# Designing an antibody against a DUF4248 protein

Our target is a DUF4248 domain-containing protein from Flavobacteriaceae. The site is a mostly helical surface where arginines and lysines sit among aromatic and aliphatic side chains.

Target: MKTKETRICIYPKDVMRITGKSYRQSLRMLHQIKKVYDKSAHQPISVTDFCSYTRLTQEEVIKFLD

Starting antibody Fv: VH: QVQLVQSGAEVKKPGSSVKVSCKASGGTFTNIFISWVRQAPGQGLEYLGEVHEKEGEPNYNKKFKGRVTITADKSTSTAYMELSSLRSEDTAVYYCARVEMTDDFDYQKHYYWGQGTMVTVSS VL: DVVMTQSPLSLPVTLGQPASISCRSSQSLLYNNGYTYLNWFQQRPGQSPRRLIYKVSNRDSGVPDRFSGSGSGTDFTLKISRVEAEDVGVYYCMQNVDDDPTFGQGTKLEIK

Folding the sequences together gives this model.
Amino acid sequence: MKTKETRICIYPKDVMRITGKSYRQSLRMLHQIKKVYDKSAHQPISVTDFCSYTRLTQEEVIKFLD
Amino acid sequence: QVQLVQSGAEVKKPGSSVKVSCKASGGTFTNIFISWVRQAPGQGLEYLGEVHEKEGEPNYNKKFKGRVTITADKSTSTAYMELSSLRSEDTAVYYCARVEMTDDFDYQKHYYWGQGTMVTVSS
Amino acid sequence: DVVMTQSPLSLPVTLGQPASISCRSSQSLLYNNGYTYLNWFQQRPGQSPRRLIYKVSNRDSGVPDRFSGSGSGTDFTLKISRVEAEDVGVYYCMQNVDDDPTFGQGTKLEIK
């Protein structure tokens, strides 16, 4: 059975790699995503939520998650 | 109270480099950026770039990205700005600013400035 | 780059009278979170800059209430309801809606 290699959560440095935005703008974007999807500060942002918000596909995004 | 102390004035020749330090003391915020802004004599303010104090992630003004390097040393609470290939047009006062962000990252809660460092580029 | 244009560039004012400084951006400063990232800074003679206003109209800590900011989209105004001697200096608007913050040219306020 093959294991999944990738994380299922998006952190600020992932946003930087995916979007080319600065660390500051990546933090701003993740905060907005949490507000849009009614997440608390403690809840991580999933790849699914990130893709829904940015309208990027999971295939486009998961390539940058190490 | 938060204080930012910058390194002393410098006189440099064209083509050389300068490295300005900015040491911060005080403060308890977790999301802090050290930004760099310069001001040529009699001119306005110009943004050079910034660095996240803890994570060390820089961002540069596109106009300077080839010549400016901004770093942070977590162990000494000091940020550095290095400008290479100096020209006479780079003669300016260089300011660091400590920007403390709110937890929501929507705005800058506090904004503190260093005293400025005069860099003079002349033959 | 977002170009910030201030007017006037020189503003002589009689002590005790109101002052108004305009700032126009080449594109909207509204971000998709509903906030408008327009700031005002003051630089007194021989001093470092000081933030007065953030997000268009919010006064920074310790800023007197005679300073007010307004505007939206691309047109913004800083007002001083009654100019005092300590208000002499240069005022800058600045946008940081994205990763390339830019300043206006500055407005030099003087007591005539």

Numbering is sequential along each chain, rather than by an antibody scheme. Binder residues carry VH or VL; all others are the target's. Every structure and outcome here is a computational prediction, and real binding may differ.

At the start, VH covers the target's K13, Y23, R24 and L27, while VL meets S22, Q25, R28 and Y53.

## Around K13, L27 and Q25

We begin with VH E57R + VL N33R. VH E57 forms a salt bridge with K13 and rests against M16 and Y23; VL N33 only grazes R28 and Q32. All told, the prediction is that this variant probably binds more weakly, so we keep the starting design. VH R57 retains only Y23, while VL R33 meets Y53 but sits near the target's R55. A lost salt bridge and charge repulsion could both contribute.

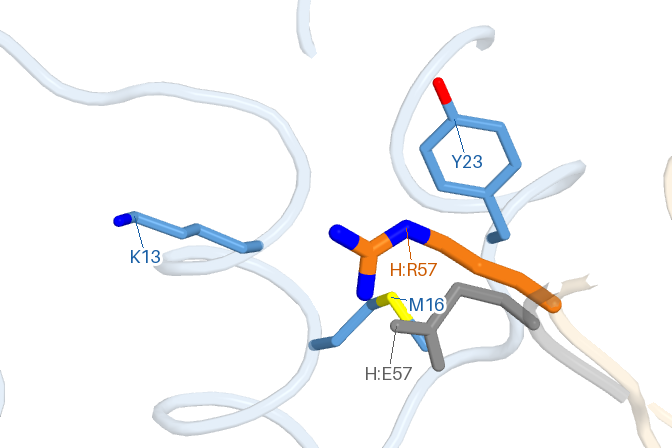
VH E57R, with the old side chain gray, the new one orange, and the target's K13, M16 and Y23 blue. These views use one predicted model apiece and draw its polar contacts as dashes; only those that persist from model to model count as bonds in the text.

Next, VH F105W enlarges a ring that lies against L27. Given this mutation, the binder will likely bind about as before, and we leave it aside. The tryptophan finds no lasting contact, so its extra surface seems to go unused.

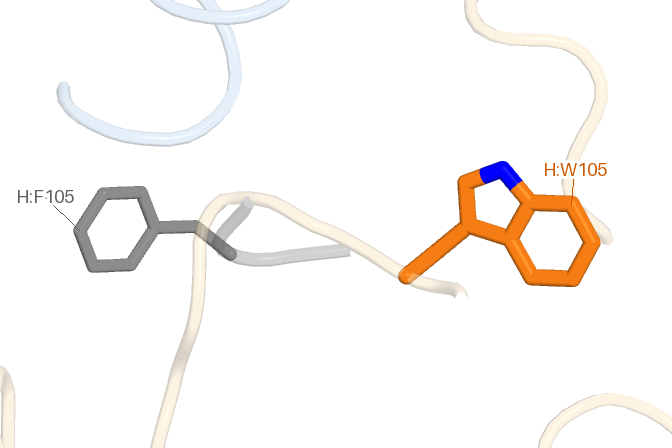
VH F105W, with the old binder superimposed on the new pose.

VL D98G removes a side chain that just brushes Q25. The variant is predicted to underperform the best design so far, and we drop it. It cannot be placed reliably on the target; perhaps glycine makes the loop too flexible.

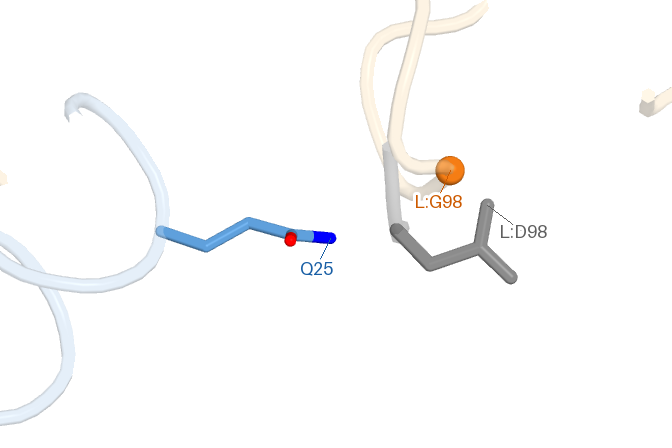
VL D98G beside the target's Q25.

VH E57D + VL Y37S shortens the acid paired with K13 and removes a ring lying against R28. In this binder, the pair reduces predicted binding and is discarded. The bound arrangement is uncertain, so shorter reach and lost packing both remain possible causes.

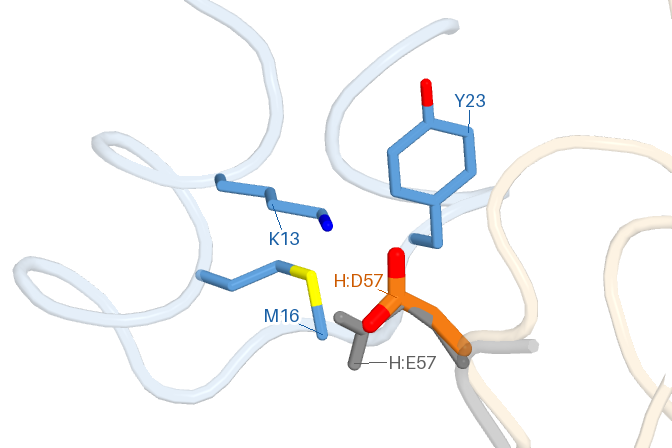
VH E57D with the target's K13, M16 and Y23.

Now VH F105D replaces the ring on L27 with a small acid. Assuming the binder acquires it, the complex is expected to be more stable, and we carry it forward. The aspartate has no steady partner, but VH N31 and VH F33 now cover L27, and VH E55 settles against K13, while VH D104 leaves H31. The benefit may come from this rearrangement, or from added negative charge near a basic surface.

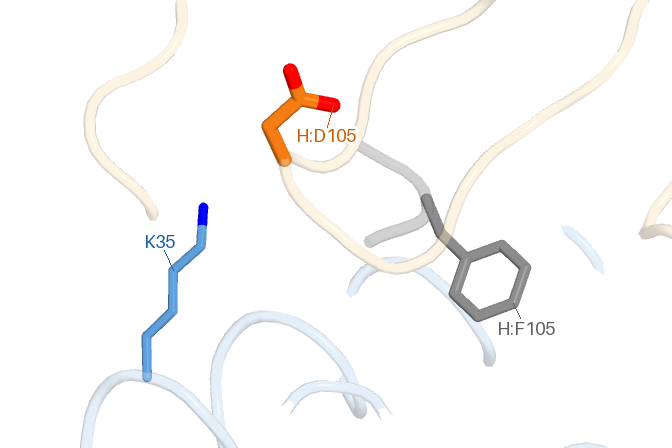
VH F105D and the target's K35, with the old binder superimposed on the new pose.

## The loops facing R28 and H31

VH Y107F removes a hydroxyl from a residue with no regular target contact. When it enters the best design so far, predicted binding is essentially unchanged, so tyrosine stays. A hydrogen bond from VH D103 to H31 disappears, apparently at little cost.

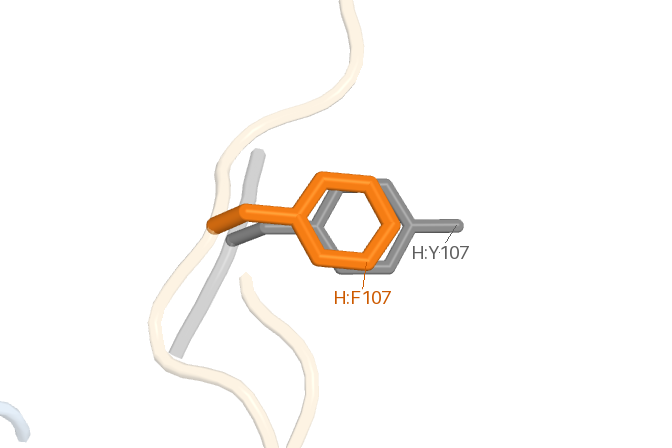
VH Y107F in CDR-H3.

VL V97L lengthens a residue that makes a backbone hydrogen bond with R28. All told, the modelled variant binds no differently, and we keep valine. That bond survives, plausibly because it depends little on the side chain, although VL Y35 loses its hydrogen bond to K35.

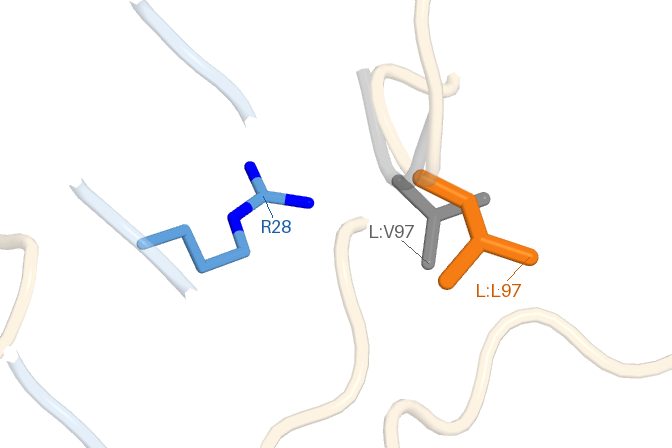
VL V97L beside the target's R28.

Consider VH D105G + VL Y31K. The aspartate has no fixed partner, while the tyrosine leans on R28. With both mutations, the binder will likely bind far worse, so neither is kept. No dependable pose emerges. Lysine may repel R28, and glycine may loosen CDR-H3, but we cannot separate the two.

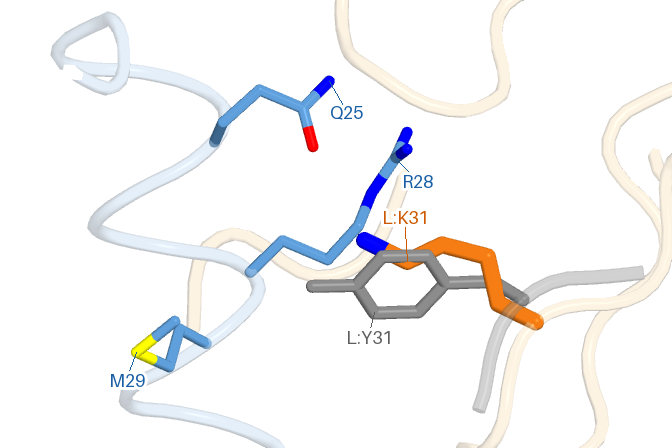
VL Y31K with the target's Q25, R28 and M29, the variant overlaid on the earlier pose.

VH H110Y swaps rings at a position that does not engage the target. The variant is computed to perform like the best design so far, and we pass over it. Tyrosine does not engage either, and again losing the hydrogen bond between VH D103 and H31 seems to matter little.

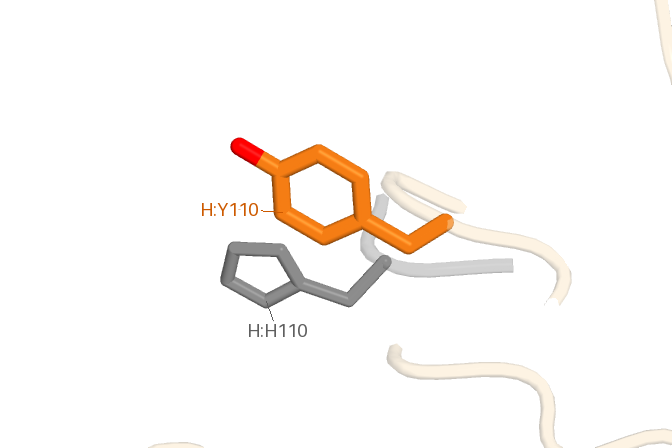
VH H110Y in CDR-H3.

VL N33S + VL D98K changes an asparagine now resting on Q32 and an aspartate with a backbone hydrogen bond to Q25. In this binder, the pair sharply reduces predicted binding and is dropped. The pose is too uncertain to read. Reversing a charge near this basic site is a reasonable suspect, though the serine may contribute.

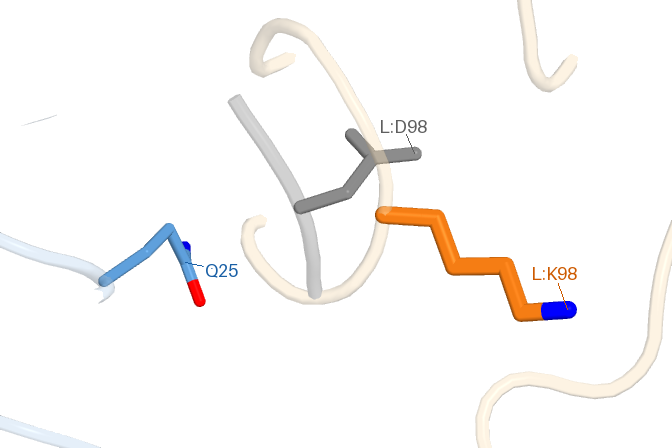
VL D98K and the target's Q25, the variant overlaid on the earlier pose.

## R24 and its neighbors

VH E50N + VH D103N neutralizes two acids: the first pairs with R24, and the second touches and hydrogen-bonds to H31. Assuming both mutations, we expect a far less stable complex, so the acids stay. We get no trustworthy geometry. Since the H31 bond has seemed dispensable, losing the R24 salt bridge is the likelier cause, though it is not tested alone.

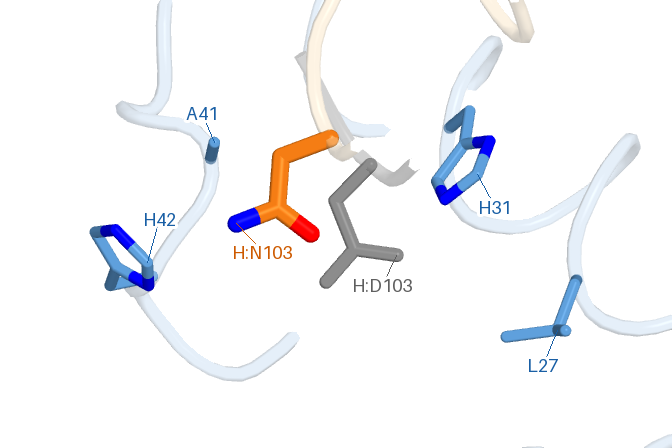
VH D103N with the target's L27, H31, A41 and H42, the variant overlaid on the earlier pose.

Then comes VH Q108E + VL P101D. The glutamine scarcely reaches R24, and the proline has no consistent contact. When these enter the best design so far, predicted binding improves, and we adopt both. Each new acid forms a salt bridge with R24, and VH E108 also pairs with R28. Arginine spreads its charge over a broad group that can engage several carboxylates, which probably explains the gain.

The surroundings shift too. VH D106 pairs with K35, and H31 trades its earlier hydrogen bond for backbone ones with VH D103 and VH D105. Meanwhile VH M101 leaves R28, and VL Y35 loses its bond to K35.

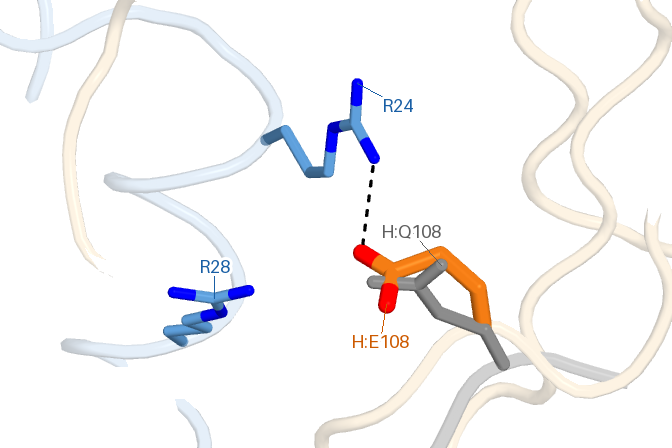
VH Q108E with the target's R24 and R28.

Take VH E55W + VL D99Q. The glutamate pairs with K13 and touches Y23; the aspartate hydrogen-bonds to both the side chain and backbone of S22. All told, this variant is predicted to bind far more weakly, and we discard it. Tryptophan keeps only Y23, glutamine merely skims the S22 loop and Q25, and other VH contacts with Y23, L27 and H31 vanish. Added bulk seems a poor substitute for these well-placed polar contacts.

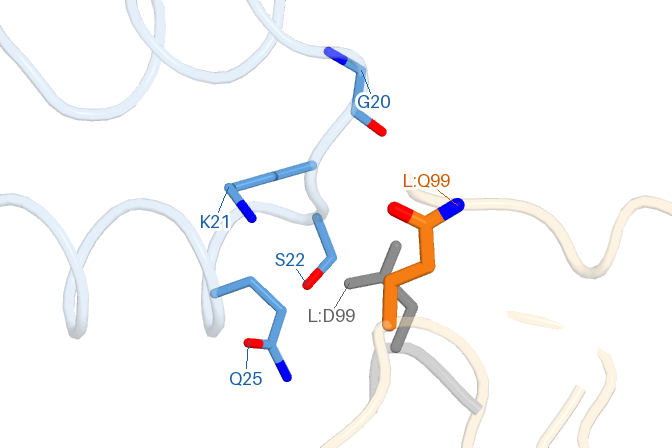
VL D99Q with the target's G20, K21, S22 and Q25.

## Around the rim: Y53, M16 and Q25

VL N32H replaces an asparagine that now has a backbone hydrogen bond with Q32. Given this mutation, the binder will likely bind much the same, so asparagine stays. Histidine lies against Y53 and hydrogen-bonds to it, and VH E50 adds packing against R24. This looks like an even exchange of contacts.

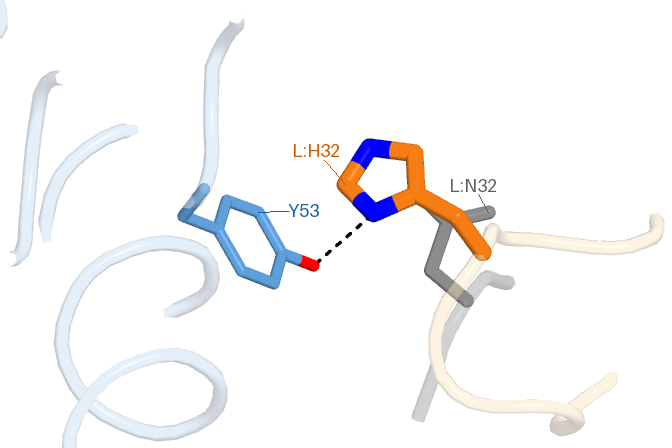
VL N32H beside the target's Y53.

VH P58T + VH V99I alters a proline with no sustained contact and a valine at the fringe of R24. The variant is predicted to outperform the best design so far, and we keep both mutations. Yet threonine only grazes M16, and isoleucine only grazes R24. Backbone bonding with H31 moves from VH D103 and VH D105 to VH D104, and VL N32 loses its bond with Q32. These contacts do not explain the gain.

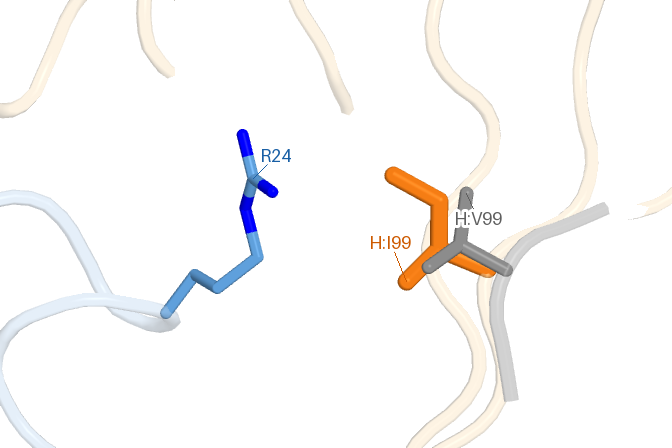
VH V99I beside the target's R24.

VL D98S changes the aspartate that has a backbone hydrogen bond with Q25. In this binder, it does not appreciably alter predicted binding, and we retain aspartate. Serine preserves the bond, suggesting that loop shape matters more here than the negative charge.

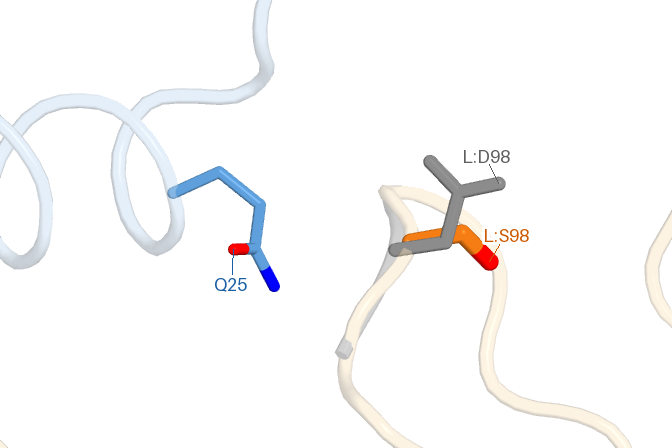
VL D98S beside the target's Q25.

## The whole interface

The best design overall carries VH P58T + VH V99I + VH F105D + VH Q108E + VL P101D. It is predicted to bind far better than the start, with moderate confidence in the modelled interface.

Final design: VH: QVQLVQSGAEVKKPGSSVKVSCKASGGTFTNIFISWVRQAPGQGLEYLGEVHEKEGETNYNKKFKGRVTITADKSTSTAYMELSSLRSEDTAVYYCARIEMTDDDDYEKHYYWGQGTMVTVSS VL: DVVMTQSPLSLPVTLGQPASISCRSSQSLLYNNGYTYLNWFQQRPGQSPRRLIYKVSNRDSGVPDRFSGSGSGTDFTLKISRVEAEDVGVYYCMQNVDDDDTFGQGTKLEIK

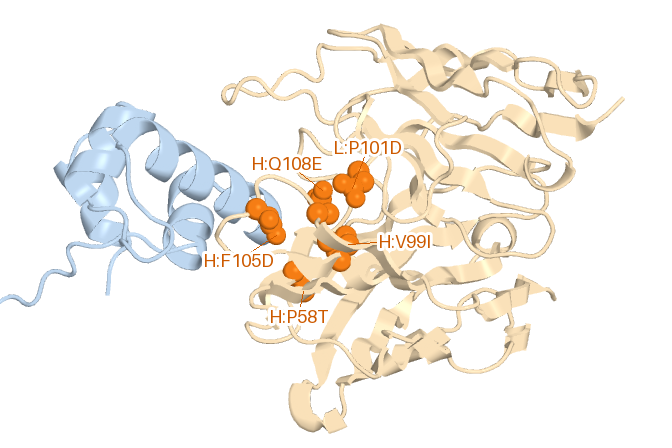
The final complex, with the target pale blue, the binder pale orange and the mutated side chains as orange spheres.

So what does this target want? The predictions favor acids that reach its basic residues: VH E50, VH E108 and VL D101 around R24, and VH E55 and VH E57 at K13. They also favor keeping VL D99 on S22 and the rings of VL Y31 and VL Y37 against R28, while VH F33 and VH H52, never varied, cover Y23. Much of this evidence comes from paired mutations, so individual credit is tentative.

At VH 105, the predictions prefer aspartate to a large ring, and they favor VH T58 and VH I99 together. Modest swaps at the rim change little. What they advise against is adding positive charge, removing or shortening the salt-bridging acids, and putting glycine at VL 98.